Designing a nanobody against S-adenosylmethionine decarboxylase proenzyme

The starting design is a 119-residue nanobody that sits on a largely helical surface of S-adenosylmethionine decarboxylase proenzyme from Chloroflexota. All structures and binding effects here are computed predictions, not experimental findings.

Target sequence: MHLMIDGYTADRKLLWDQSRVKGFLETYPSKLGMTSISPPNVVSYKGSKETDWGISGVVLIAESHISVHTFPERNYLNVDIFSCKWFDPDKAEHEVSKLFGVQRTKSNLIERGIEYLTDDEAEEGMLIERLSLADNE

Starting nanobody: QVQLVESGGGLVQAGGSLRLSCTASGRTDSIDEMAWFRQAPGKEREFLATVFLDDGKMYYMDSVKGRFTISRDKGKNTVYLQMDSLKPEDTAVYYCTAYVYGYGFRAYWGQGTQVTVSS

This is the structural model for those sequences.
């Protein structure tokens, strides 16, 4: 499962909180029943364009990952949750919303890695992915 | 700074019911979410149910939806897991978890309570 969350009207102060991003990436793999293979990599970015400033982080899990990019000057973040295990996407959106003070989310859920499934599983997974992409367009 | 104690585990016949309790102590005003997990021998710990303490919103793992119910007692810092229609597959150690979102998003775990479902 690959859940992509866009969070709007997020709390700017929370989006600048590097320890909050790091804590999320350290803790969330275990909530999914997985273990990270290394500590998360979390950096702050302040390039030439202030609207791009923020915090970026990623944690690697065996065949999975979680990433966060915050844009405090836009009151916006994105979160990618790619998991080899099933998880509740509505719960994940709710947790991200509470953690970062998000007022409104837009999300996409896509099945990935379907080419390693049986023919029946691959066909079903590809259909779900196509429907998810059509909804977002 | 948060301590959790689970209770209510035991031996029960398949098709029966149990009610687990989890009582929080310490800095309980800082808790944002409380959840139940379980772990059977030789298996990974799995999520069962959660409740958010600010709005009362609840989520369940699909395999327990309709059989398990999470609830809370606001006055006693206690959450419950009502488990109905128990199956031998539900045999595990059941853990309570509390999540604090402030200052690095921390998880606190109880010591667990054993549930054994006989056929």
């Amino acid at each position: 499962m690959h859940l992509m969350i866009d969070g709007y009207t997020a709390d700017r102060k929370l989006l600048w909180d590097q320890s909050r991003v790091k804590g999320f990436l350290e803790t969330y793999p275990s909530k999914l029943g997985m273990t990270s293979i290394s500590p998360p990599n979390v950096v702050s970015y302040k390039g030439s364009k202030e609207t791009d400033w923020g915090i970026s982080g990623v944690v690697l899990i065996a065949e999975s990952h979680i990433s966060v990019h915050t844009f405090p000057e836009r009151n916006y973040l994105n979160v990618d949750i790619f998991s080899c295990k099933w998880f509740d996407p509505d719960k994940a959106e709710h947790e991200v919303s509470k953690l970062f003070g998000v007022q409104r989310t837009k999300s996409n859920l896509i099945e990935r890695g379907i080419e390693y499934l049986t023919d029946d599983e691959a066909e079903e997974g590809m259909l779900i992915e196509r429907l998810s992409l059509a909804d977002n367009e | 700074q948060v301590q959790l104690v689970e209770s209510g585990g035991g031996l029960v016949q398949a098709g029966g019911s149990l009610r687990l309790s989890c009582t929080a102590s310490g800095r309980t005003d800082s808790i944002d979410e409380m959840a139940w997990f379980r772990q059977a021998p030789g298996k990974e710990r799995e999520f069962l149910a959660t409740v958010f303490l600010d709005d009362g919103k609840m989520y369940y793992m699909d395999s327990v939806k309709g059989r398990f119910t999470i609830s809370r007692d606001k006055g006693k810092n206690t959450v419950y897991l009502q488990m109905d229609s128990l199956k031998p597959e539900d045999t595990a150690v059941y853990y309570c978890t509390a999540y604090v979102y402030g200052y690095g998003f921390r998880a606190y775990w109880g010591q667990g309570t054993q549930v054994t479902v006989s056929s």

Residues are numbered sequentially along each chain, not by an antibody scheme. The nanobody's CDR3 loop lays Y99, Y101 and F105 across two target helices, one bearing T27 and K31, the other K98 and L99. From CDR2, F52 and Y59 rest around target H94, while D54 and D55 form salt bridges with target K98. In CDR1, E33 pairs with target K31, and framework residues extend the interface.

Each variant is built on and compared with the baseline, the best design so far. Mutations carry forward only when their variant becomes the baseline.

Q: What does F52V do in CDR2?

A: The modelled interaction gets much weaker. The phenylalanine lies against target H94 and E95, and with valine the nanobody cannot be placed reliably. Valine is also hydrophobic, but may be too short to reach this helix.

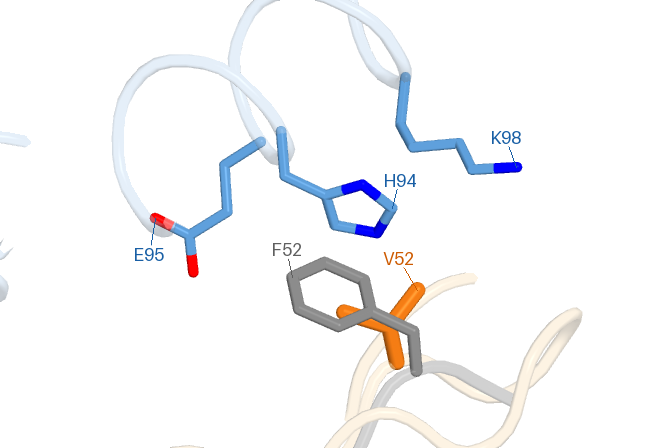
F52V beside target H94, E95 and K98, with the old side chain in gray, the new one in orange and target residues in blue. Here and below, any dashes link polar atoms that lie close in one sampled model; only those that persist from model to model count as bonds in the text.

Q: How does G104T in CDR3 fare?

A: It weakens the modelled interaction. Glycine grazes target S19 and G23, whereas threonine grazes only S19. Such light contacts explain little, though the loop may need glycine's small size or backbone freedom.

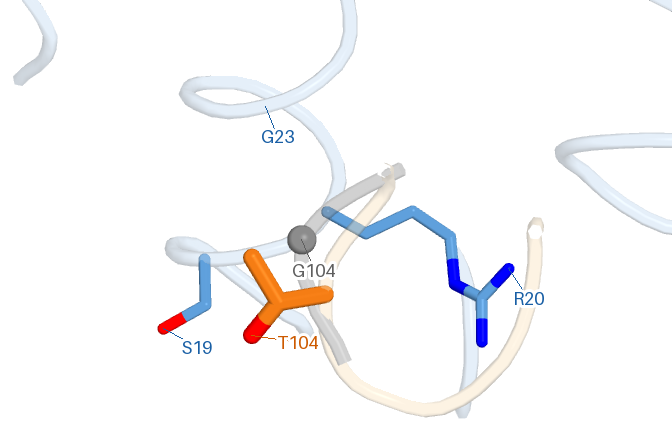
G104T with target S19, R20 and G23.

Q: What happens with Y99G, also in CDR3?

A: The predicted interaction becomes far weaker. The tyrosine packs against target T27 and K31, and without it no dependable binding arrangement emerges. Its broad ring probably covers the nonpolar parts of those residues, which glycine cannot do.

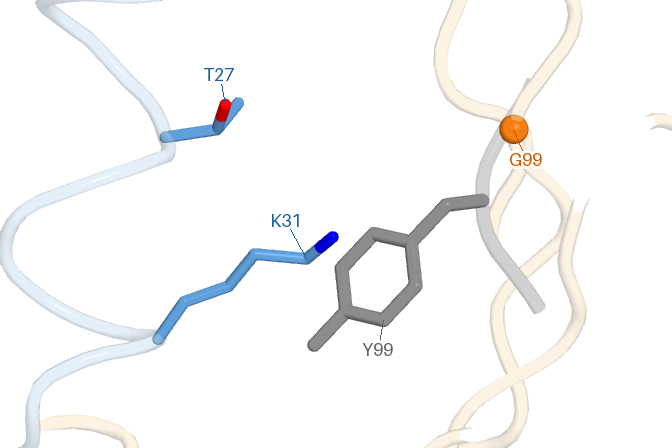
Y99G with target T27 and K31.

Q: What is the effect of F105D in the same loop?

A: A much weaker modelled interaction results. F105 nestles among target G23, F24, T27, K31 and L99 and makes a backbone hydrogen bond to T27. The variant's position on the target is uncertain, plausibly because a short, charged side chain suits this partly hydrophobic patch poorly.

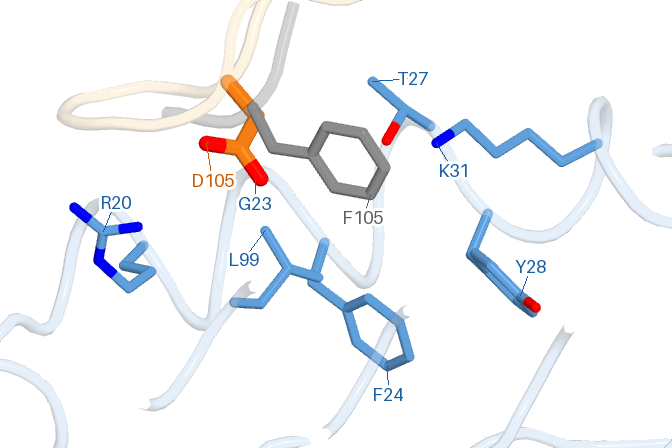
F105D amid target residues including G23, F24, T27, K31 and L99.

Q: Back in CDR2, what about F52S?

A: The computed interaction weakens sharply. Small, polar serine replaces the ring that rests on target H94 and E95, and the complex can no longer be modelled with confidence. As with valine, too little nonpolar bulk is a likely cause.

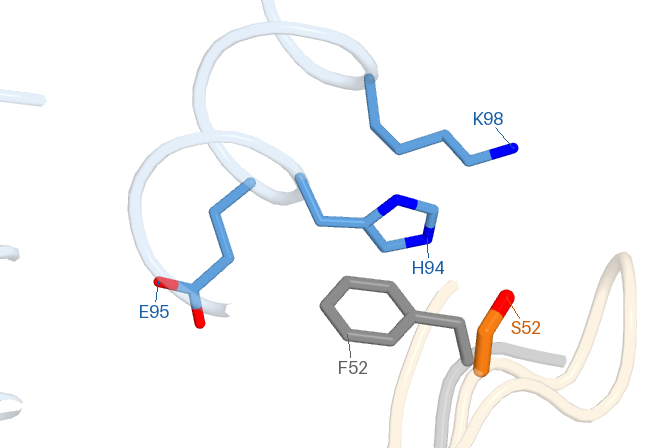
F52S laid onto the earlier design's pose, with target H94, E95 and K98.

Q: How does G104D compare with the baseline?

A: Its modelled interaction is weaker. Aspartate brushes target S19 but loses the light touch on G23, and a new backbone hydrogen bond from nanobody G102 to target R20 does not compensate. Since threonine also falls short, the trouble may be having a side chain here at all.

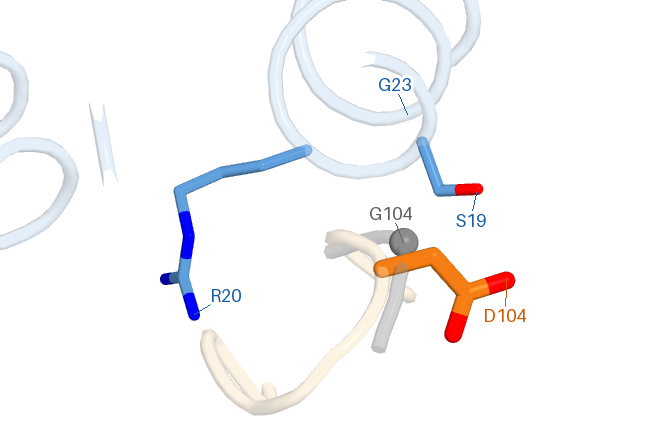
G104D with target S19, R20 and G23.

Q: What comes of F52I?

A: The modelled interaction gets stronger, and this variant becomes the baseline. Where phenylalanine meets target H94 and E95, isoleucine meets H94 and K98, and nanobody E33 now packs against target E95. Isoleucine is just one carbon larger than valine, which suggests that the site needs a certain hydrophobic reach more than an aromatic ring.

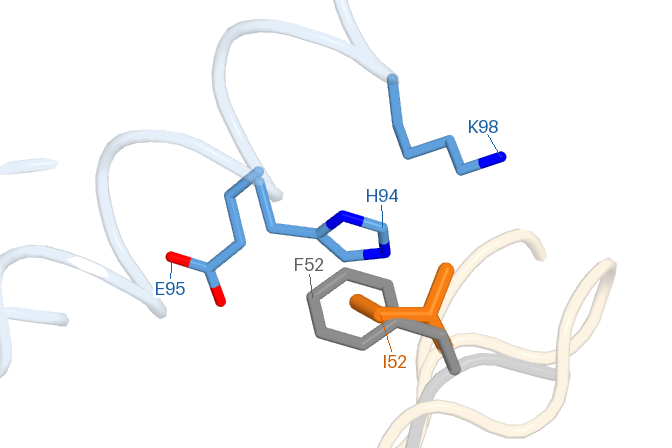
F52I with target H94, E95 and K98.

Q: What does E33D do in CDR1?

A: It makes the predicted interaction much weaker. Aspartate keeps both the salt bridge to target K31 and the closeness to the like-charged E95, but loses the packing against E95. The shorter side chain may fit less well in this baseline, although so small a contact change hardly explains the size of the drop.

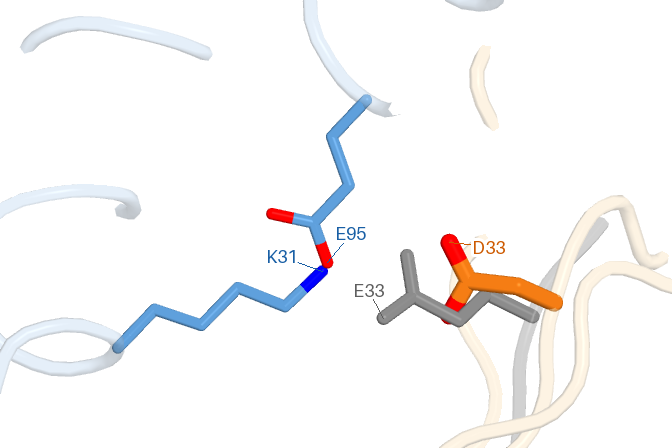
E33D with target K31 and E95.

Q: And E33D/G102E, which changes both CDR1 and CDR3?

A: The modelled interaction grows stronger, and both mutations join F52I in the baseline. D33 again pairs with target K31 and stays near E95 without packing on it, while E102 only skims target R20, as glycine does. Elsewhere, nanobody F37 gains contact with target S30, and F105 with target Y28.

Comparison with E33D alone shows that G102E makes the difference when D33 is present, though it is untested by itself. Attraction to the positive R20 or a small shift in how the nanobody sits could be responsible.

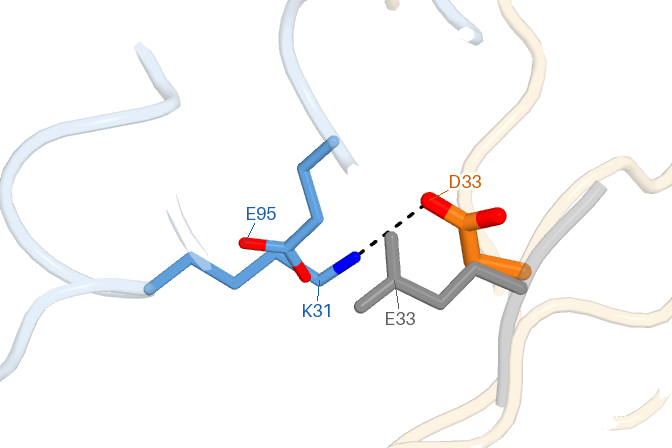
The E33D mutation of this variant, with target K31 and E95.

Q: How does the design respond to F105G?

A: The computed interaction is far weaker. In the baseline, the ring contacts target G23, F24, T27, Y28 and L99, and removing it leaves no trustworthy pose. Glycine could in principle keep the backbone hydrogen bond to T27, so both replacements of F105 point to the importance of its side chain.

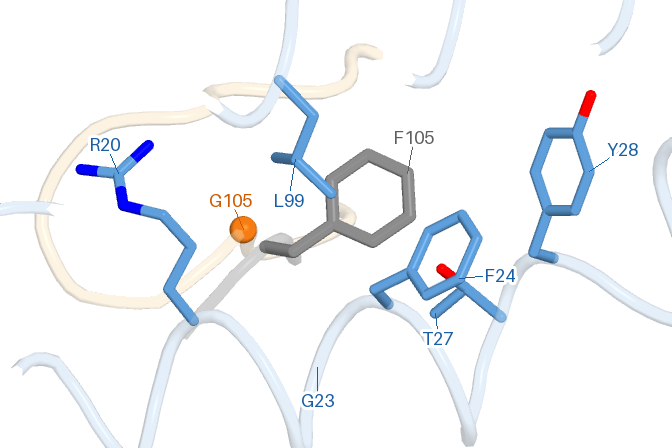
F105G with target R20, G23, F24, T27, Y28 and L99.

Q: What follows from Y99Q?

A: The modelled interaction weakens greatly. The tyrosine still rests on target T27 and K31 in the baseline, while the variant has no reliable placement. Glutamine offers length and polarity, yet fails as glycine does, suggesting that the flat aromatic surface matters.

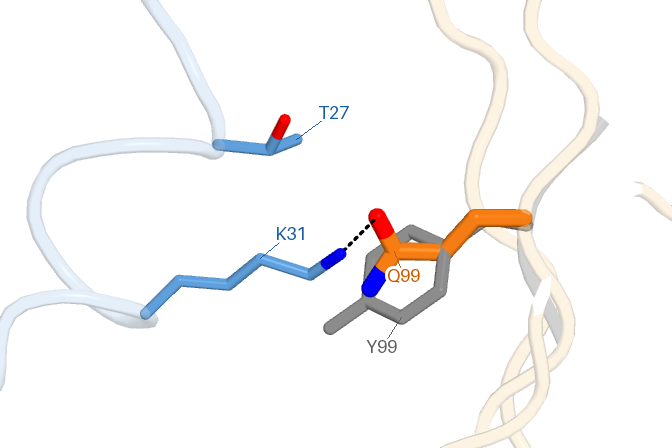
Y99Q with target T27 and K31.

Q: What does Y103D do, further along CDR3?

A: It strengthens the modelled interaction and is carried into the baseline. The tyrosine scarcely reaches target S19, and aspartate makes no consistent contact, so direct contacts do not explain the gain. Aspartate may suit a position facing water, or add long-range attraction to the target's basic residues.

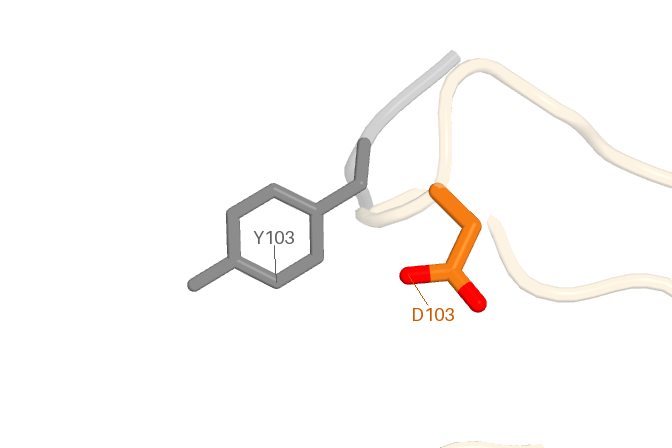
Y103D, with no target residue near enough to be drawn.

Q: How does Y59K in CDR2 turn out?

A: The predicted interaction gets much weaker. Y59 lies against target K91 and H94, and with lysine there the nanobody's placement becomes uncertain. The mutation removes a packing surface and may also bring repulsion from K91.

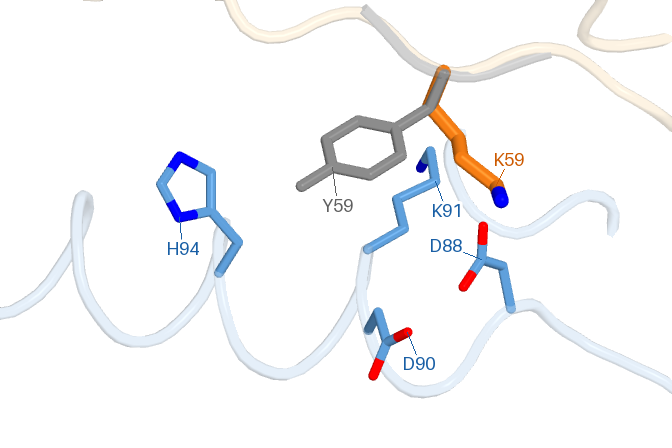
Y59K laid onto the earlier design's pose, with target D88, D90, K91 and H94.

Q: What about Y59R?

A: Here too the modelled interaction is far weaker, with no convincing pose. Arginine has a flat end group capable of stacking, but apparently cannot replace tyrosine against target K91 and H94. Both replacements remove the ring and add positive charge, so those two causes cannot be separated.

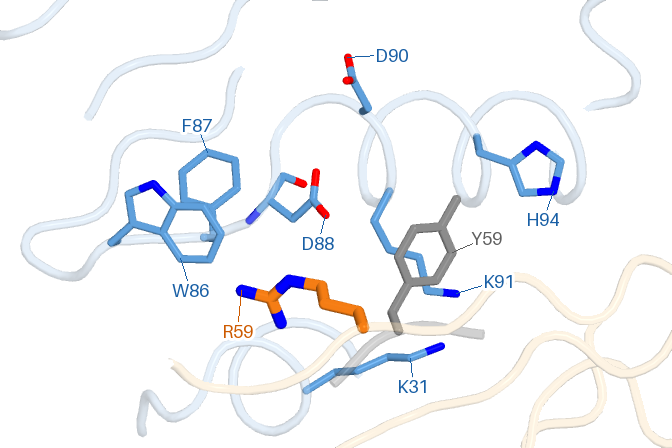
Y59R among target residues including D88, D90, K91 and H94.

Q: What is the result of Y101Q in CDR3?

A: The computed interaction becomes much weaker. The tyrosine leans on target K98 and L99, and the glutamine variant cannot be positioned with confidence. A polar amide is probably a poor substitute for a ring against leucine and the hydrocarbon stem of lysine.

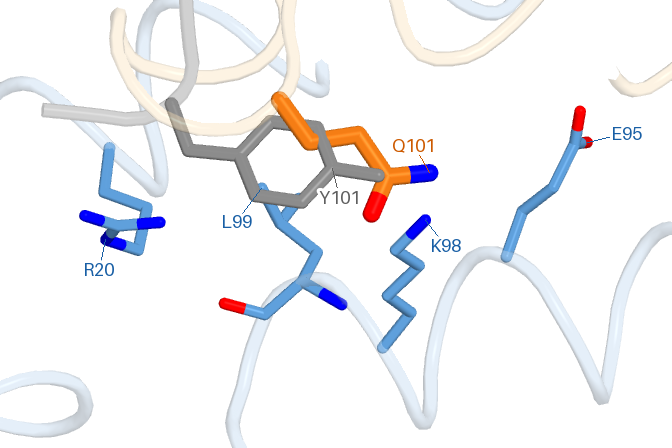
Y101Q with target R20, E95, K98 and L99.

Q: What happens with D55N in CDR2?

A: The modelled interaction weakens sharply. Asparagine keeps the hydrogen bond to target H94 but, being neutral, loses the salt bridge to K98. Nanobody K57 and Y59 also lose their packing on H94.

New contacts do not make up for this: nanobody D32 makes a backbone hydrogen bond to target K98, D54 packs against that lysine, and I52 meets target H94. Because aspartate and asparagine are so alike in shape, the lost charge is the likely cause.

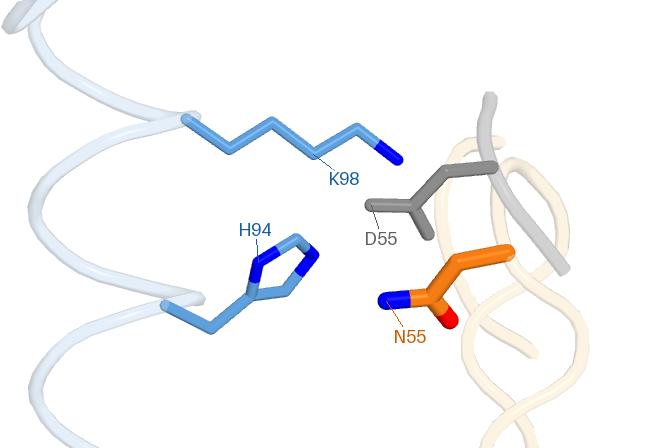
D55N with target H94 and K98.

The best design overall carries E33D/F52I/G102E/Y103D. Its modelled interaction is much stronger than that of the starting design, and its interface is predicted with confidence.

Final nanobody: QVQLVESGGGLVQAGGSLRLSCTASGRTDSIDDMAWFRQAPGKEREFLATVILDDGKMYYMDSVKGRFTISRDKGKNTVYLQMDSLKPEDTAVYYCTAYVYEDGFRAYWGQGTQVTVSS

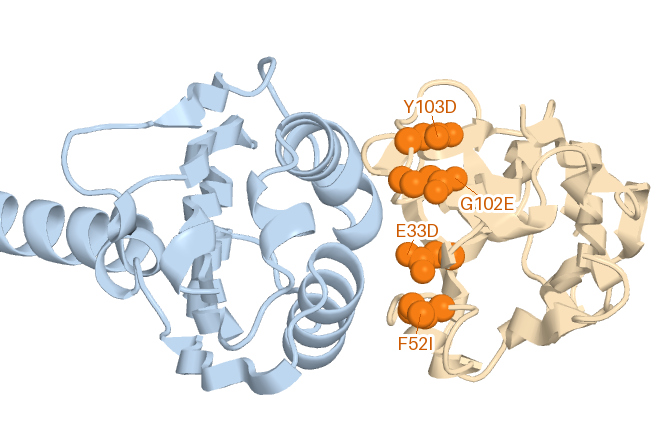
The whole final complex, with the target in pale blue, the nanobody in pale orange and the side chains that differ from the start as orange spheres.

Against this target, the predictions favor a binder that covers the two helices with aromatic side chains. Nanobody F105 sits among target G23, F24, T27, Y28 and L99. Y99 covers target T27 and K31, Y101 covers K98 and L99, and Y59 covers K91 and H94. At binder position 52, which rests on target E95 in the final design, isoleucine is preferred to phenylalanine, while valine and serine appear too small.

The predictions also favor acidic residues around that packing. Nanobody D55 needs its charge opposite target K98, and position 33 pairs with target K31, with aspartate favored there only alongside E102. Aspartate is also preferred to tyrosine at binder position 103, despite lacking a steady partner. The changes they argue against are trading the interface rings for glycine or polar side chains, placing positive charge at position 59, neutralizing D55 and giving G104 a side chain.